Q: The target is a bacterial hydrogenase formation chaperone of the HypC/HybG/HupF family: MCLTIPKKVIEIRGGGIVVAEDIRGDRQEFKTIVQLEIGDYVATQQNMVIQKMEKEEAEEIFDMINSKGDF

The starting binder is a nanobody, numbered sequentially: QVQLVESGGGLVQAGGSLRLSCAASGFTVRDRDAGWYRQAPGKEREFVAAIDNEGGNTYYADSVKGRFTISRDNAKNTVYLQMNSLKPEDTAVYYCAVPDDDPDNRYVVTLYWGQGTQVTVSS

A model of the two together, with the target as the first chain:
Amino acid sequence: MCLTIPKKVIEIRGGGIVVAEDIRGDRQEFKTIVQLEIGDYVATQQNMVIQKMEKEEAEEIFDMINSKGDF
Amino acid sequence: QVQLVESGGGLVQAGGSLRLSCAASGFTVRDRDAGWYRQAPGKEREFVAAIDNEGGNTYYADSVKGRFTISRDNAKNTVYLQMNSLKPEDTAVYYCAVPDDDPDNRYVVTLYWGQGTQVTVSS
């Protein structure tokens, strides 16, 4: 099972376009056919949002990655 | 007025094929991303396939990849889902959806939905 790295929606631009930020802070535009609002976590394929992720699940993934790199 | 009407559902034996159509009015399908979702009884709606508005890039749920094909015909203002090698677990109401393209809405992405078309795959 592949663990999908979540991205966080930080801006909605209209027209089905959002900006999402990965765990590194890099921002990218994505198209979406998923209902979204700012603050949602998402999984993407290429330049499209394909799925909304549960906030708690996404935050656990971020925490796991950050704690692994602490040392 | 934006309207989406799905058709092409029905009863089919496992291994069979169906082609769903989503006829659009009130907007041009060329200008929008579009997708198909499905909902089986007692389950959450799930993503099936999407097609983007520019180059026709396509995206699929793992469960349908290699069996389903999304496409569109801009002359007919219609989005299609070709479903091959159907399985009983594909039984669901299939909905097409497009995003609301309101350029002034900077807070939420919302979708327009069709009414759905039933697909039933018997074993």

A: Every structure and outcome here comes from computational prediction, not from measurement.

Q: True or false: L111T in the binder strengthens predicted binding.

A: True, by a large margin, and this design becomes the reference. In CDR3, leucine rests against target I33, V34 and Q35. Threonine keeps the I33 contact and hydrogen-bonds to the backbone of I33 and Q35, suggesting that this stretch rewards a small side chain with a hydroxyl. Binder D102 also gains a backbone hydrogen bond with target G15.

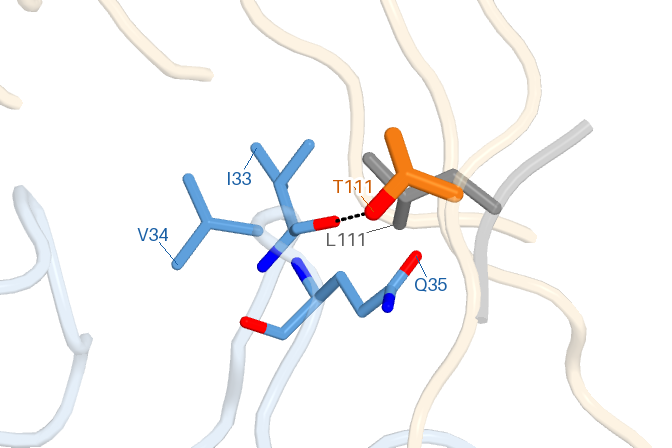
L111T beside target I33, V34 and Q35, with the old side chain gray, the new one orange and target residues blue. In every panel, a dashed line is a polar contact in that particular model; only those that persist from model to model count as bonds in the text.

Q: Quick check on A34M: gain, loss, or wash?

A: A predicted wash, so the reference stays. Alanine and methionine alike only graze target I33 from CDR1, so the longer side chain appears to add nothing.

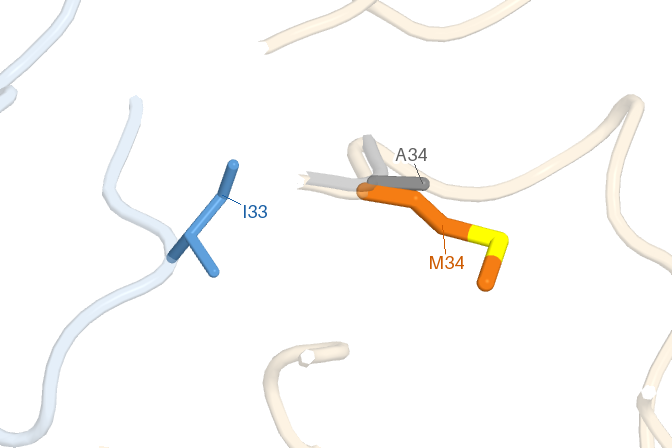
A34M near target I33.

Q: If we make D100H/Y107N/T111L, do we lose affinity?

A: Yes, predicted affinity falls sharply. Binder D100 and Y107 have only marginal contacts in the reference, whereas T111 bonds to the target backbone. The variant cannot be placed reliably, so its contacts are unknown, but the first design makes losing threonine the likeliest cause.

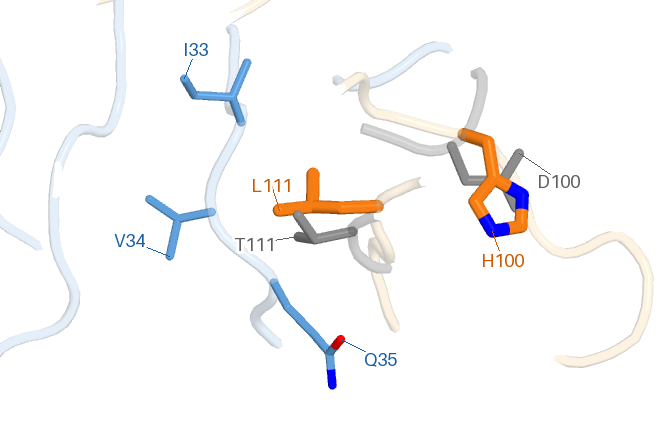
T111L and D100H with target I33, V34 and Q35.

Q: Tighter or looser binding after Y59Q?

A: Looser, in the prediction. This CDR2 tyrosine lies against target Q45, Q46 and M48 and hydrogen-bonds to N47. Glutamine keeps those packing partners but bonds to Q45 and Q46 instead. The new bonds apparently cannot replace the broad aromatic ring, the link to N47, or both.

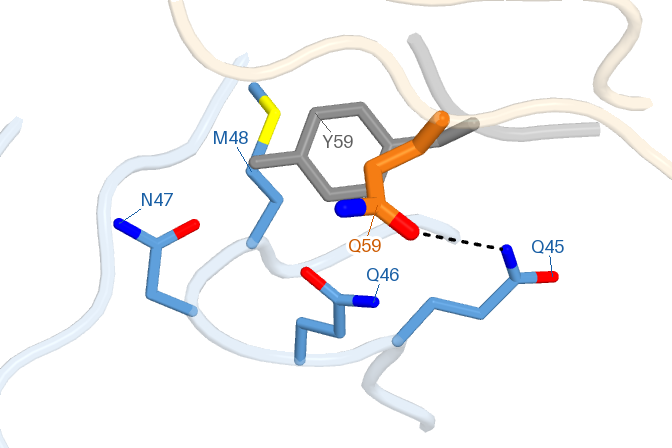
Y59Q among target Q45, Q46, N47 and M48.

Q: True or false: A34M/G55D/T111L improves binding.

A: False; modelled binding gets much weaker. Leucine still touches target I33 and V34, but its side chain cannot hydrogen-bond to their backbone. A34M is neutral alone and binder position 55 makes no lasting contact either way, so suspicion again falls on T111L.

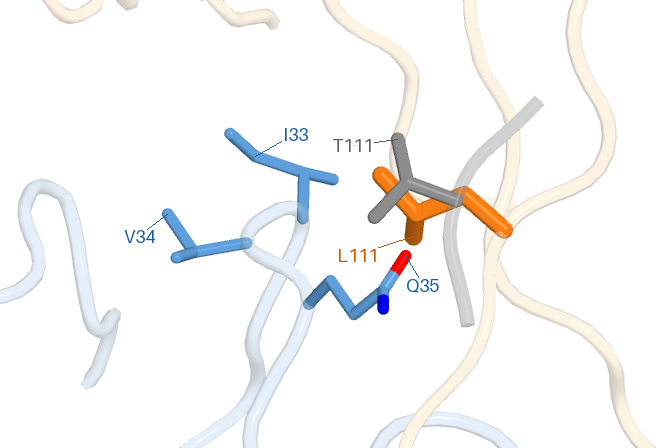
T111L beside target I33, V34 and Q35.

Q: Is D33N/N105A/V108N a gain, a loss, or a wash?

A: A predicted gain, and the new reference. Binder N33 gives up aspartate's packing against target K31 and I33, keeps M48, and hydrogen-bonds to the T32 backbone. In CDR3, glancing contacts become firmer: A105 pairs backbone to backbone with target G14, and N108 leans on target E37. This design alone cannot say which mutation matters.

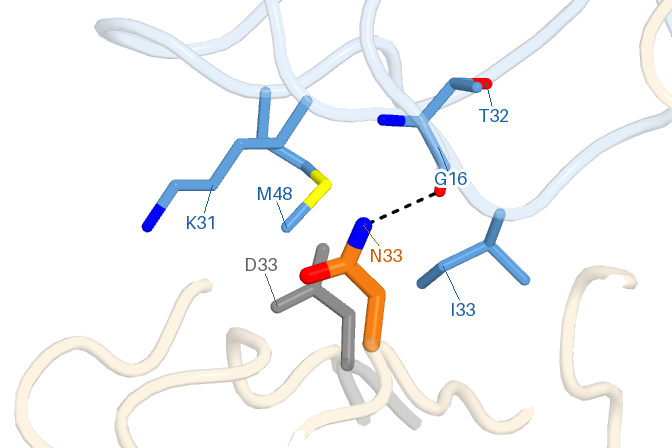
D33N with target G16, K31, T32, I33 and M48.

Q: Does D52N/P99T/N108A cost us affinity?

A: Yes, computed affinity drops steeply. Neutralizing binder D52 removes its salt bridge with target K31. Binder T99 trades proline's packing against target I33 for a hydrogen bond to the T32 backbone, and binder A108 scarcely reaches target E37. Lost charge pairing and a floppier CDR3 are both plausible causes.

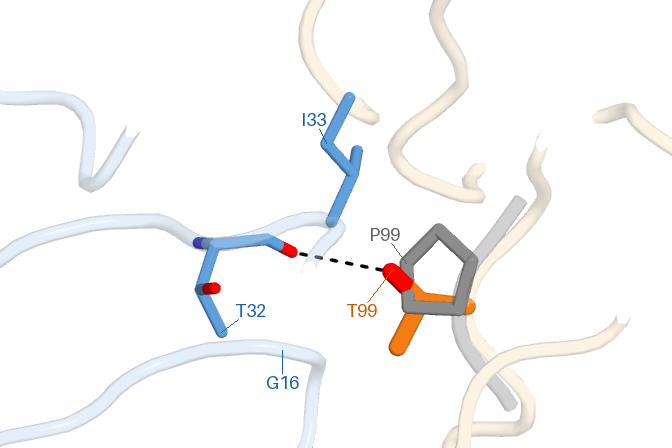
P99T near target G16, T32 and I33.

Q: Tighter or looser with D101H?

A: Neither, really, as modelled, and it is not kept. Aspartate and histidine both sit against target G15, which suggests this contact does not need a negative charge.

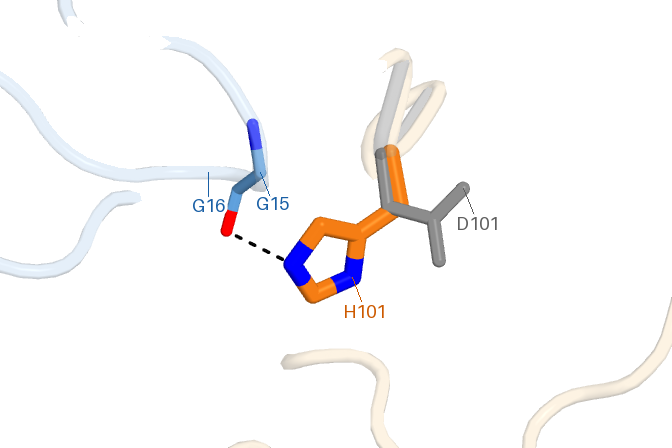
D101H beside target G15 and G16.

Q: True or false: T110S strengthens binding.

A: False; predicted binding is essentially unchanged, so threonine stays. It has no stable target partner, and serine merely brushes target Q35, so the missing methyl group probably matters little.

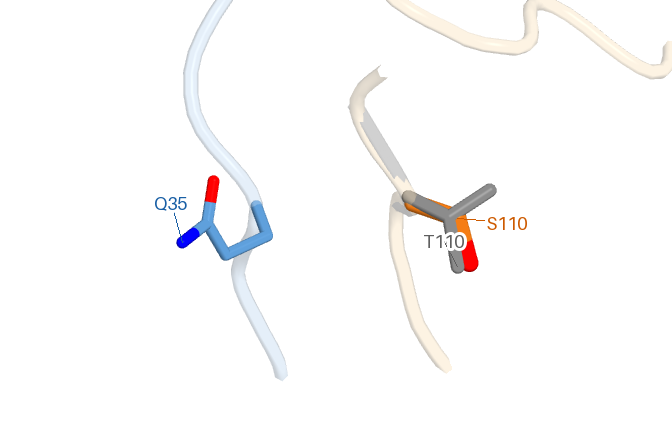
T110S near target Q35.

Q: What about G35K/Y59S/D101T/D102N: gain, loss, or wash?

A: A large predicted loss. No dependable bound arrangement emerges, so any explanation rests on the old contacts. Serine removes the binder ring that covers target Q45, Q46 and M48, while lysine adds bulk and charge near target I33. Binder D101 and D102, which both contact target G15, change too.

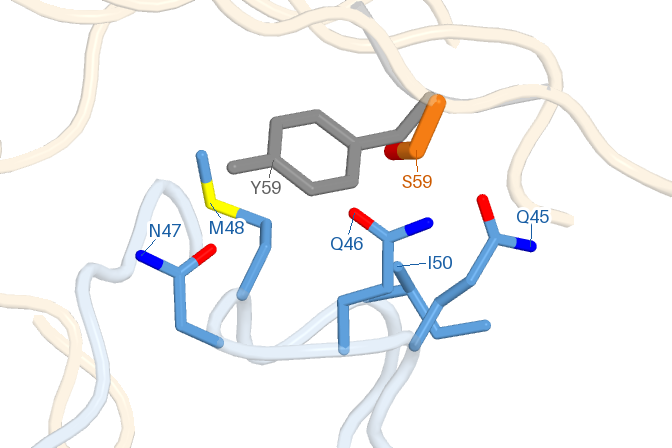
Y59S, laid onto the earlier design's pose, with target Q45, Q46, N47, M48 and I50.

Q: If we make N33L/N53Y/P103R/T110D, do we lose affinity?

A: Yes, it is expected to fall. Binder L33 packs against target K31, T32 and I33 but loses the hydrogen bond to the T32 backbone. Binder Y53 loses asparagine's bond to target K31, while positions 103 and 110 stay peripheral. Greasier side chains may be poor substitutes for those polar links.

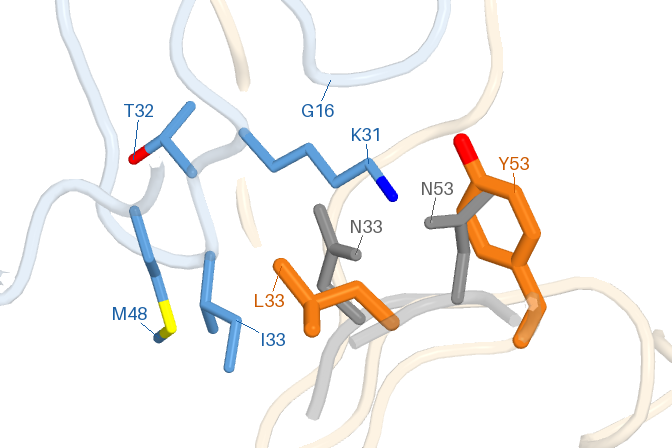
N33L and N53Y with target G16, K31, T32, I33 and M48.

Q: Tighter or looser after A34E/A50W/Y59T/R106W?

A: Much looser, by prediction. Binder W50 reaches target K31, I33 and M48, where alanine hardly makes contact. However, binder T59 loses target Q46 and N47 despite bonding to Q45, and binder W106 drops arginine's hydrogen bond to the target R13 backbone. E34 also brings a charge near hydrophobic target I33. No single culprit is isolated.

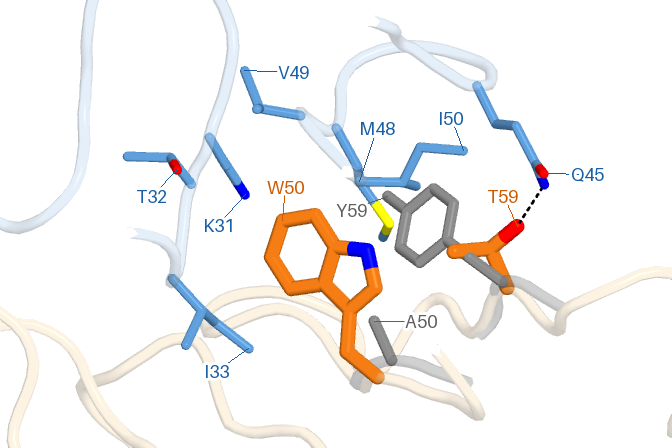
Y59T and A50W with target residues including K31, I33, Q45 and M48.

Q: True or false: N33S/N53H/D101L tightens binding.

A: False; computed binding weakens. Binder S33 touches target I33 instead of bonding to the T32 backbone, and binder H53 meets target K31 without a hydrogen bond. Leucine preserves the contact with target G15. Again, the lost asparagine bonds are a plausible explanation, though neither is tested alone.

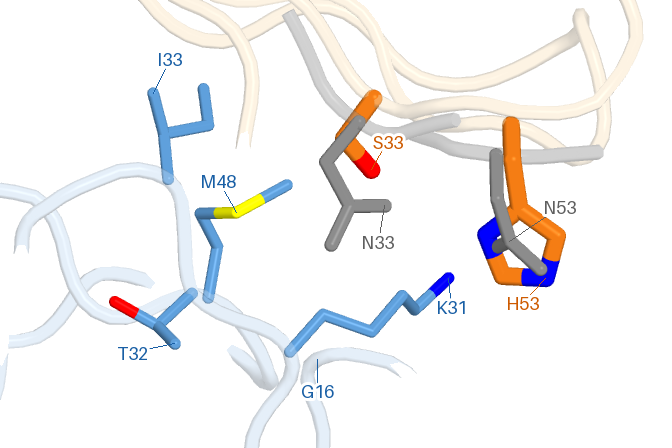
N33S and N53H with target G16, K31, T32, I33 and M48.

Q: Quick check on T110I: gain, loss, or wash?

A: A wash in the prediction, leaving the reference as it is. Neither side chain engages the target consistently, which fits the tolerance for serine here.

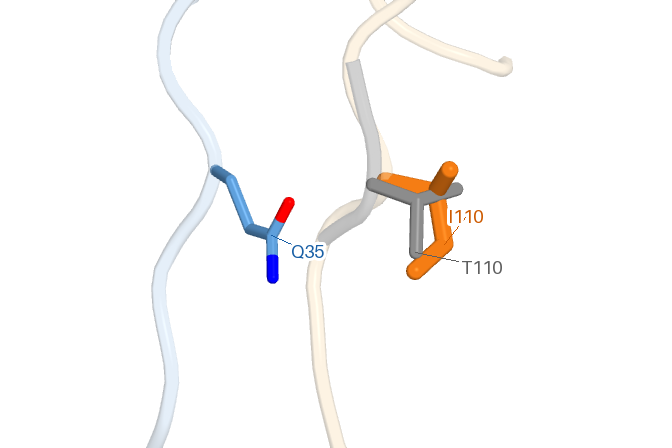
T110I near target Q35.

Q: Do we lose affinity with A105N?

A: No, predicted affinity holds about level, and alanine stays. The backbone bond with target G14 disappears, as does binder R106's bond to target R13, so these seem dispensable. The earlier gain from D33N/N105A/V108N therefore probably owes more to position 33 or 108.

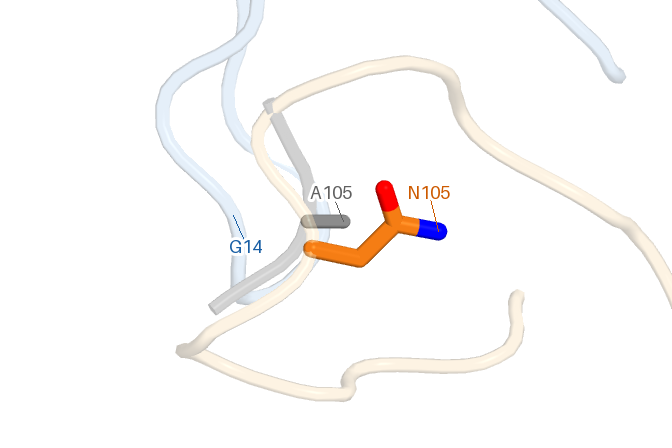
A105N beside target G14.

Q: Tighter or looser after D52E/Y107H/T111I?

A: Far looser, as modelled. Binder E52 keeps the salt bridge with target K31, and position 107 remains marginal. Isoleucine is branched like threonine and lies against target I33, V34 and Q35, but has no hydroxyl to bond to their backbone. That echoes the leucine results, although the other mutations may contribute.

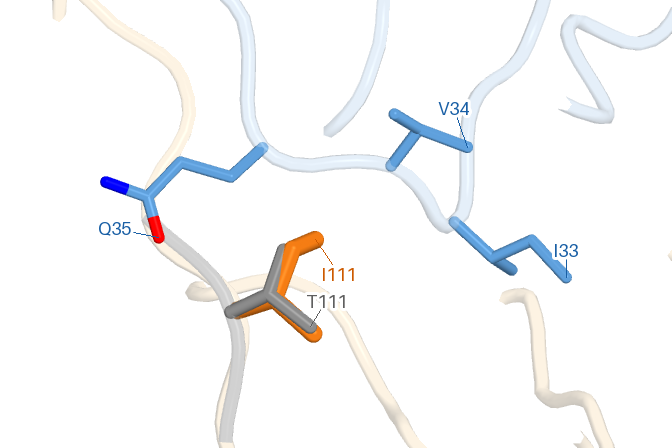
T111I beside target I33, V34 and Q35.

Q: True or false: A34S/Y107E/N108V/T110Y strengthens binding.

A: True, predicted binding improves, and this becomes the reference. Binder V108 rests against target Q35, whereas asparagine leans on E37. Binder S34, E107 and Y110 only skim the target. These contacts do not clearly explain the gain, and no mutation can be credited alone.

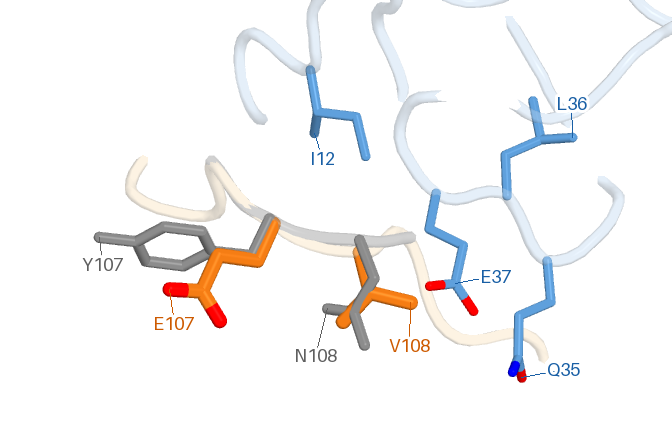
N108V and Y107E with target I12, Q35, L36 and E37.

Q: Which design is best overall?

A: That one, which is predicted to bind far better than the start. It carries D33N/A34S/N105A/Y107E/T110Y/L111T, with position 108 back to valine: QVQLVESGGGLVQAGGSLRLSCAASGFTVRDRNSGWYRQAPGKEREFVAAIDNEGGNTYYADSVKGRFTISRDNAKNTVYLQMNSLKPEDTAVYYCAVPDDDPDAREVVYTYWGQGTQVTVSS

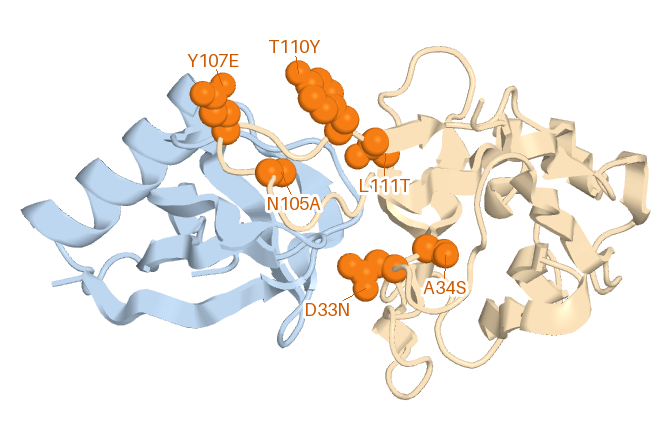
The final complex, with the target pale blue, the binder pale orange and side chains that differ from the start as orange spheres.

Q: What does this target want from a binder?

A: The predictions favor hydrogen bonds to the target backbone between T32 and L36. The clearest preference is threonine at binder position 111, bonding to target I33 and Q35. Tyrosine at binder 59 is also favored, covering target Q45, Q46 and M48 while bonding to N47.

Less directly, the combined mutations support asparagine at binder 33 for target T32, an acid at 52 and asparagine at 53 for target K31, and proline at 99 against target I33. Binder positions 34, 101, 105 and 110 tolerate the single mutations tried.

The predictions argue against leucine or isoleucine at 111, removing the ring at 59, and trading the polar links around target K31 and T32 for packing alone.